# Fitting a Helical Minibinder to an Acidic Site

A loop tyrosine stands out beside the aspartates and glutamates at this site on the target, a Barstar family protein from Rhodococcus. All structures and binding outcomes described here were predicted by computation, not measured.

Target sequence: MRADLTLLETTRSGAADLEEQLRQDGRVVHLRGRKMTTLRQLFDEFAAALQFPYYFGANKDAFDECLSEVCEAAAPSVLVFDAHELLTGEPDQMAWFVAVLGQIPLRVILQVPPQHADAVAERFAAAGHGDLGRSAEPGA

Starting binder sequence: REEVDRVLERAIRLARRAGLDELRERAEKYRERFRSADPSEFESLFNVLDIIFRRLERKLSGEQRREAERLHREFRREMRELIAQ

In silico complex, binder last:
Amino acid sequence: MRADLTLLETTRSGAADLEEQLRQDGRVVHLRGRKMTTLRQLFDEFAAALQFPYYFGANKDAFDECLSEVCEAAAPSVLVFDAHELLTGEPDQMAWFVAVLGQIPLRVILQVPPQHADAVAERFAAAGHGDLGRSAEPGA
Amino acid sequence: REEVDRVLERAIRLARRAGLDELRERAEKYRERFRSADPSEFESLFNVLDIIFRRLERKLSGEQRREAERLHREFRREMRELIAQ
């Protein structure tokens, strides 16, 4: 089963409203796209937000295993703020990230300012996820 | 190198006997990577395989868990020796 990826074309404030609504239905974690412009930063942000075990060694294989275990137990909804900044310092890594998400049952909501939405959708399509769901309304 | 591979093979057989198909498949993937790995990759392989052993132990009980714990200790010892070379 693969991740459910949705592009939410709104402000950070609009996405924060959605986060509050989602918490009524289950666990929600948010990630900061501005703190994930590189692969190492992405590892650190996910590890902190999802509480990866301290023995996580900050490498791709270990990330895959730790994320898989989190989703096995009780998969949260993941809301990425400012997703237009995701891996912009290492764009080649996007294909790997999309591949990892394609193998786990994780709901991922990517908040972008509307003016960046087409570019982000293009980046995900180029990385192998061309059917990204798109919404402008929180909770839609 | 052969010592680590034998421990991994035994862990894979344990996972198969226990019906842990997803973990078995993941362990097989990393065993294959280990068999062809350059020494510069051993630290990262140690980390992911250590995680696999911990997941295996958490899913097992009784004699099977004790077997997994013994294999995990043997894996760590052999892998540390290999990395120190």

The 85-residue binder faced the site with helices 2 and 3. Each step was compared with the parent sequence, meaning the best design up to that point.

## Step 1: Lys29Gln, Tyr30Phe, Arg55Lys

Under Lys29Gln, Tyr30Phe and Arg55Lys, the interface was predicted to become far weaker. Tyr30 had hydrogen-bonded to target Glu65, Arg55 had formed salt bridges with target Glu65 and Glu72, and Lys29 had only grazed target Asp64. The variant could not be placed reliably, but removing both a hydroxyl and a guanidinium group may have left target Glu65 poorly partnered.

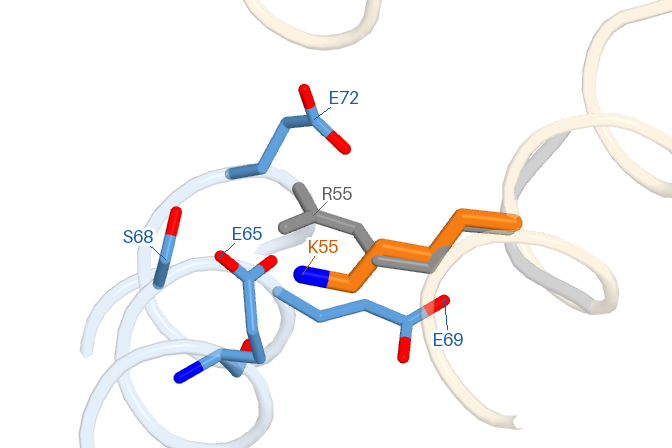
Arg55Lys overlaid on the parent pose, with the old side chain gray, the new one orange, and target Glu65, Ser68, Glu69 and Glu72 blue. Here and below, any dashes link polar atoms that lie close in one sampled model; the text goes by what most predictions agree on, which may be fewer bonds.

## Step 2: Leu45Lys

The binding prediction for Leu45Lys was a gain. Leu45, on helix 3, had made no lasting contact, whereas lysine formed a salt bridge with target Asp61. The added charge pair probably explained the benefit, and the substitution was carried forward.

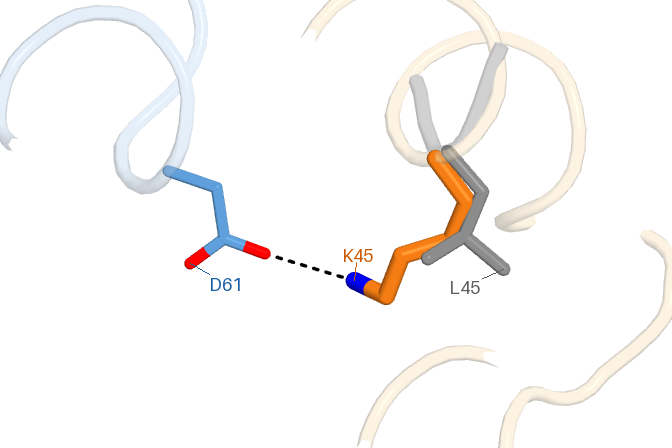
Leu45Lys beside target Asp61.

## Step 3: Tyr30Lys, Arg54Val, Arg55Asn

Introduced together, Tyr30Lys, Arg54Val and Arg55Asn severely compromised the predicted affinity. Tyr30 had rested against target Asp61 and Glu65, Arg54 had lain against target Tyr55, and Arg55 had paired with target Glu65 and Glu72. No dependable binding arrangement emerged, perhaps because packing and charge pairing were disturbed together.

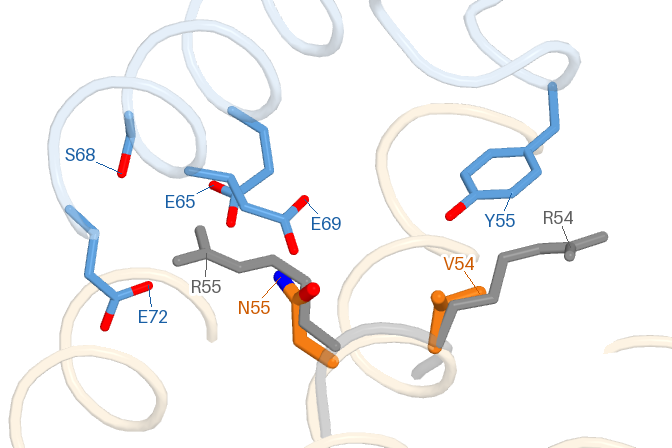
Arg55Asn and Arg54Val overlaid on the parent pose, near target Tyr55, Glu65 and Glu72.

## Step 4: Lys29Met, Lys59Gln, Arg76Leu

For the binder carrying Lys29Met, Lys59Gln and Arg76Leu, modelled association was disfavored relative to the parent sequence. Lys29 and Lys59 had formed salt bridges with target Asp64 and Glu72, respectively. Met29 made no regular contact, Gln59 merely brushed its former partner, and position 76 stayed outside the interface. Removing three positive charges plausibly reduced attraction to the acidic site.

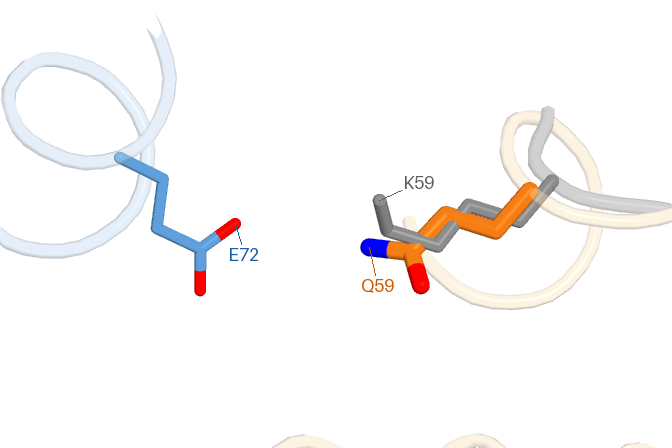
Lys59Gln beside target Glu72.

## Step 5: Tyr30Asn, Val48Arg

Under Tyr30Asn and Val48Arg, the computed interface became much weaker. Tyr30 had covered target Asp61 and Glu65, while Val48 had sat against target Asp61 and Ala62. The variant's position was uncertain, but asparagine offered less packing surface and arginine may have been too large for the space.

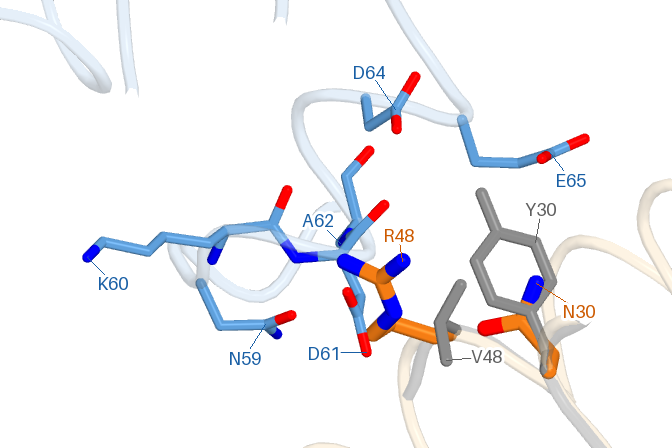
Val48Arg and Tyr30Asn overlaid on the parent pose, near target Asp61, Ala62 and Glu65.

## Step 6: Tyr30Trp, Ser44Asp

The binding prediction for Tyr30Trp with Ser44Asp was a large gain. Tryptophan kept the hydrogen bond to target Glu65 and lay against target Asp61 and Asp64, while Asp44 touched target Asn59 as serine had. Binder Arg26 and Val48 gained packing, although Arg33 lost its salt bridge to target Asp61. The indole, a broad ring bearing a hydrogen-bond donor, may have suited this surface, but neither substitution was tested alone. Both were kept.

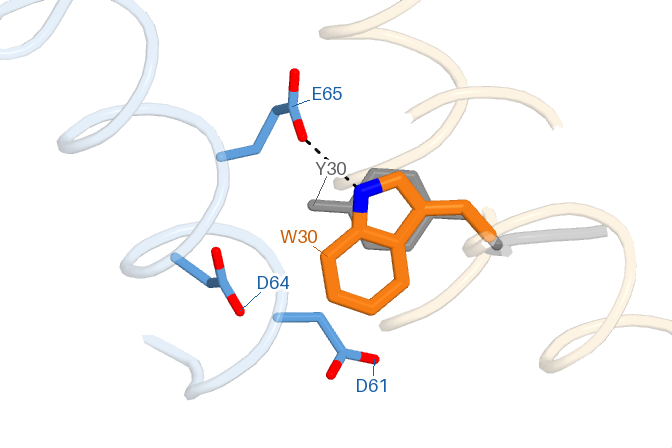
Tyr30Trp with target Asp61, Asp64 and Glu65.

## Step 7: Lys29Glu, Ile51Lys, Lys59Arg

Introduced into the binder, Lys29Glu, Ile51Lys and Lys59Arg sharply lowered the expected affinity, and no convincing complex was found. Lys29Glu reversed a charge that had paired with target Asp64, and Ile51Lys put a charge where isoleucine had nestled against target Tyr55, Ala62 and Glu65. Either could have been costly, whereas Lys59Arg preserved the charge that had engaged target Glu72.

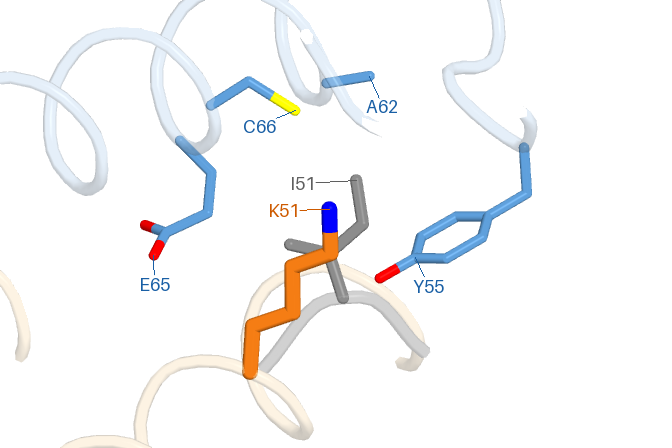
Ile51Lys with target Tyr55, Ala62, Glu65 and Cys66.

## Step 8: Ile52Leu

For the binder carrying Ile52Leu, predicted association was on par with the parent sequence. Both isomers leaned against target Glu65, suggesting that side-chain branching mattered little here. Isoleucine was retained at this step.

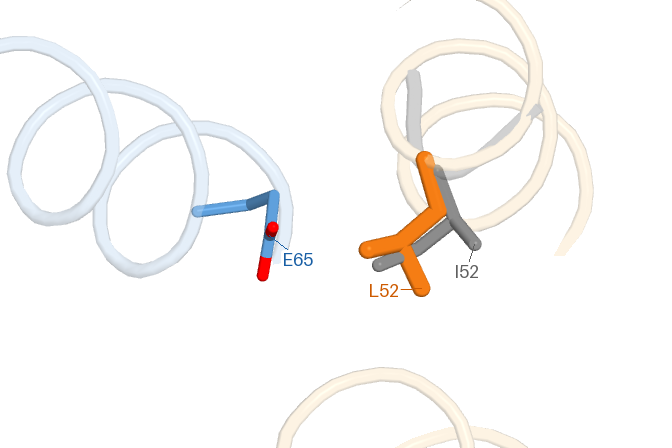
Ile52Leu beside target Glu65.

## Step 9: Lys29Met, Asn47Gln

Under Lys29Met and Asn47Gln, the interface was predicted to weaken greatly. Asn47 had hydrogen-bonded to target Asn59 and to the backbone of target Tyr55 and Gly57, but glutamine kept only the first of these partners. Backbone groups have little freedom to adjust, so the extra methylene may have spoiled the fit. Met29 also gave up the salt bridge to target Asp64, so the cause was not isolated.

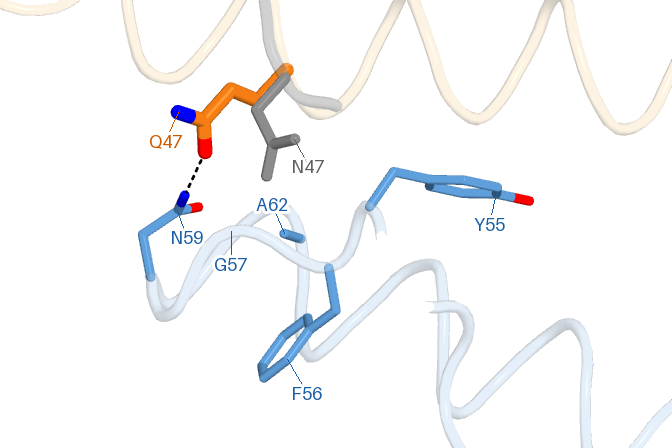
Asn47Gln with target Tyr55, Gly57 and Asn59.

## Step 10: Asp44Asn, Arg54Lys

The binding prediction for Asp44Asn with Arg54Lys was a loss. Position 44 still touched target Asn59 and position 54 still met target Tyr55, so the contacts did not explain the result.

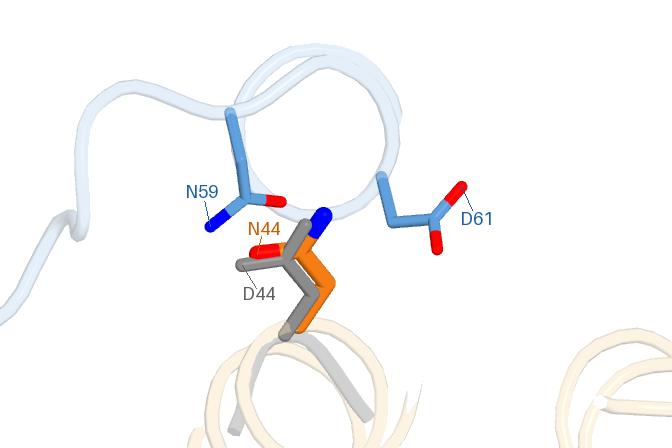
Asp44Asn with target Asn59 and Asp61.

## Step 11: Glu22Phe, Val48Ala, Ile52Leu

Together, Glu22Phe, Val48Ala and Ile52Leu improved the computed affinity. Glu22 had held a negative charge near target Glu72, whereas phenylalanine packed against that residue and target Ser68. Ala48 kept only valine's contact with target Asp61, Leu52 still met target Glu65, and binder Arg33 replaced Lys29 as a partner of target Asp64. Exchanging repulsion for packing was a plausible, though unisolated, source of the gain. All three substitutions were carried forward.

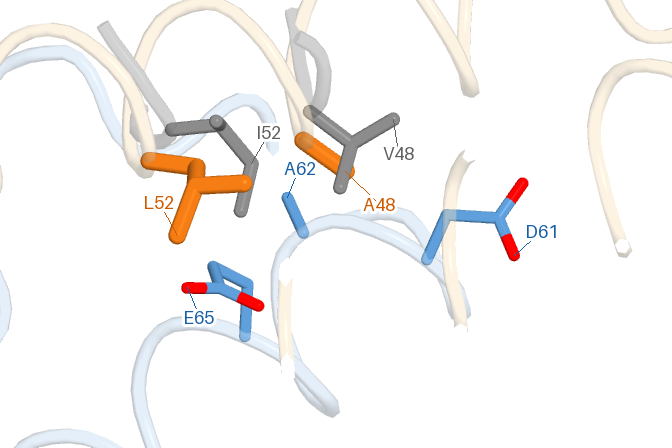
Val48Ala and Ile52Leu with target Asp61, Ala62 and Glu65.

## Step 12: Leu23Ser

With Leu23Ser, modelled association roughly matched that of the parent sequence. Leucine had only skimmed target Glu72 and serine made no persistent contact, so little seemed at stake. The substitution was not kept.

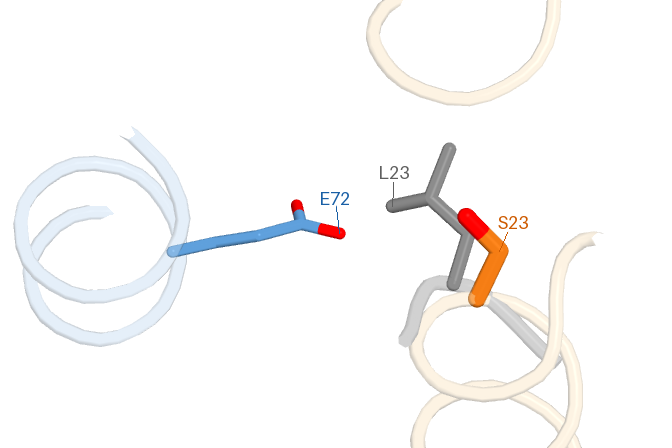
Leu23Ser near target Glu72.

## Step 13: Glu81Ala

Under Glu81Ala, the predicted interface became neither appreciably stronger nor weaker. Neither side chain engaged the target from this position on helix 4, and the parent sequence stood.

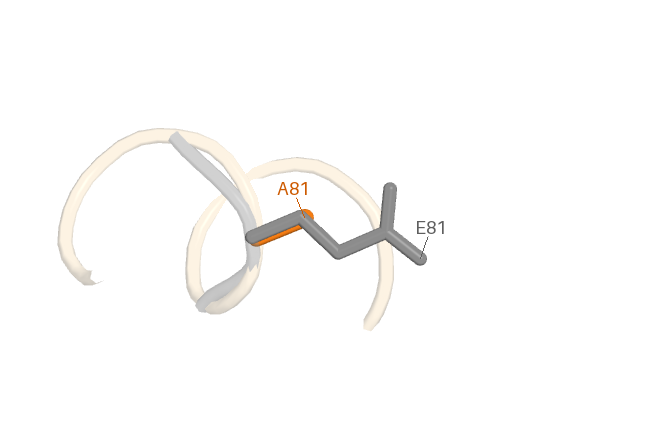
Glu81Ala, with no target residue near enough to show.

## Step 14: Arg26Asn, Trp30Tyr, Arg54Tyr

The binding prediction for Arg26Asn, Trp30Tyr and Arg54Tyr was a heavy loss. Arg26 had formed salt bridges with target Asp64 and Glu65 and a hydrogen bond with target Ser68, but asparagine offered only a hydrogen bond to target Glu65. Tyr30 made hydrogen bonds yet no longer packed against target Asp61 and Asp64, while Tyr54 maintained contact with target Tyr55. Lost charge and lost ring surface may both have contributed.

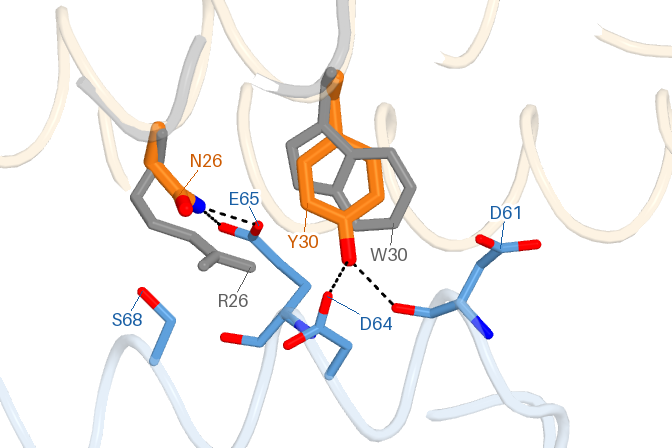
Trp30Tyr and Arg26Asn with target Asp61, Asp64, Glu65 and Ser68.

## Step 15: Glu2Ala, Trp30Tyr, Lys45Arg

Introduced into the binder, Glu2Ala, Trp30Tyr and Lys45Arg greatly reduced the expected affinity. Position 2 lay outside the interface, and Arg45 kept the salt bridge to target Asp61 but not lysine's packing. Tyr30 again lacked tryptophan's packing against target Asp61 and Asp64. The repetition suggested a preference for the larger ring, although other substitutions accompanied it each time.

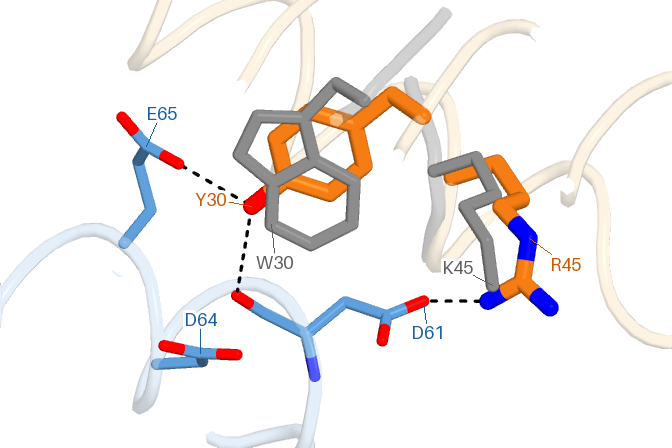
Trp30Tyr and Lys45Arg with target Asp61, Asp64 and Glu65.

## Step 16: Phe46Lys

For the binder carrying Phe46Lys, computed association was comparable to that of the parent sequence. Neither residue consistently reached the target, and neighboring Asn47 lost its contact with target Ala62 at no evident cost. Phenylalanine was retained.

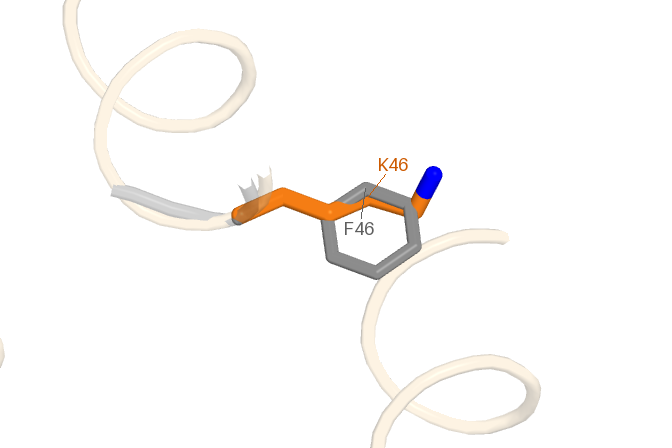
Phe46Lys, with no target residue within drawing distance.

## Step 17: Asn47Asp, Arg54Ala, Lys59Gly

Under Asn47Asp, Arg54Ala and Lys59Gly, the modelled interface became far weaker. Asp47 still bonded to target Asn59 but not to the loop backbone, probably because aspartate lacks the amide's hydrogen-bond donor. Ala54 lost contact with target Tyr55, as did the hydrogen bond from binder Arg58, and Gly59 could not pair with target Glu72. Any of these losses could have mattered.

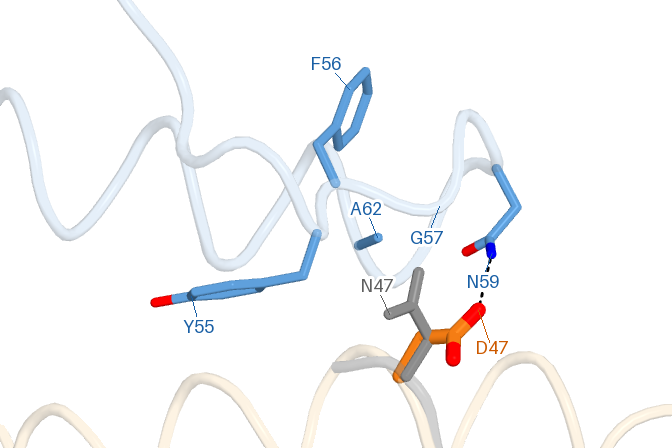
Asn47Asp with target Tyr55, Gly57 and Asn59.

## The resulting design and the target's preferences

The best design arose in step 11 and was predicted to bind far better than the start. It carried Glu22Phe, Tyr30Trp, Ser44Asp, Leu45Lys, Val48Ala and Ile52Leu.

Final binder sequence: REEVDRVLERAIRLARRAGLDFLRERAEKWRERFRSADPSEFEDKFNALDILFRRLERKLSGEQRREAERLHREFRREMRELIAQ

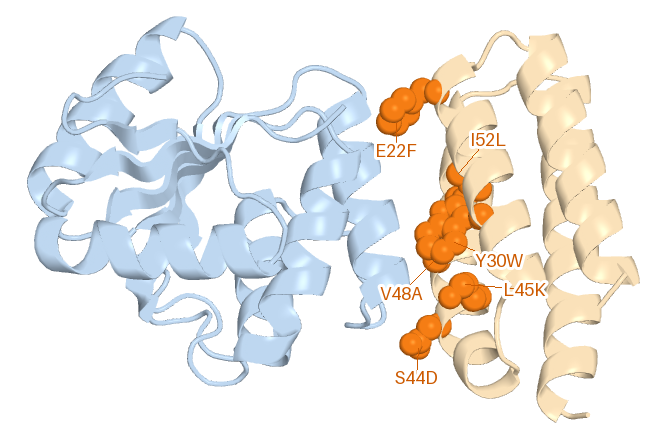
The final complex, with the target pale blue, the binder pale orange and side chains differing from the start as orange spheres.

The predictions favored positive side chains at binder positions 26, 33, 45, 55, 58 and 59, facing the target's acidic stretch from Asp61 to Glu72, although only Lys45 showed its benefit in isolation. Packing came from tryptophan at 30, phenylalanine at 22 and aliphatic residues at 48, 51 and 52. At the target loop, the favored arrangement had binder Asn47 bonding to the backbone and Arg54 lying against target Tyr55.

Judging from combined substitutions, the changes to avoid were removing positive charge from the interface, replacing tryptophan at 30 with a smaller residue, placing long charged residues at 48 or 51, and altering the length or amide group of Asn47.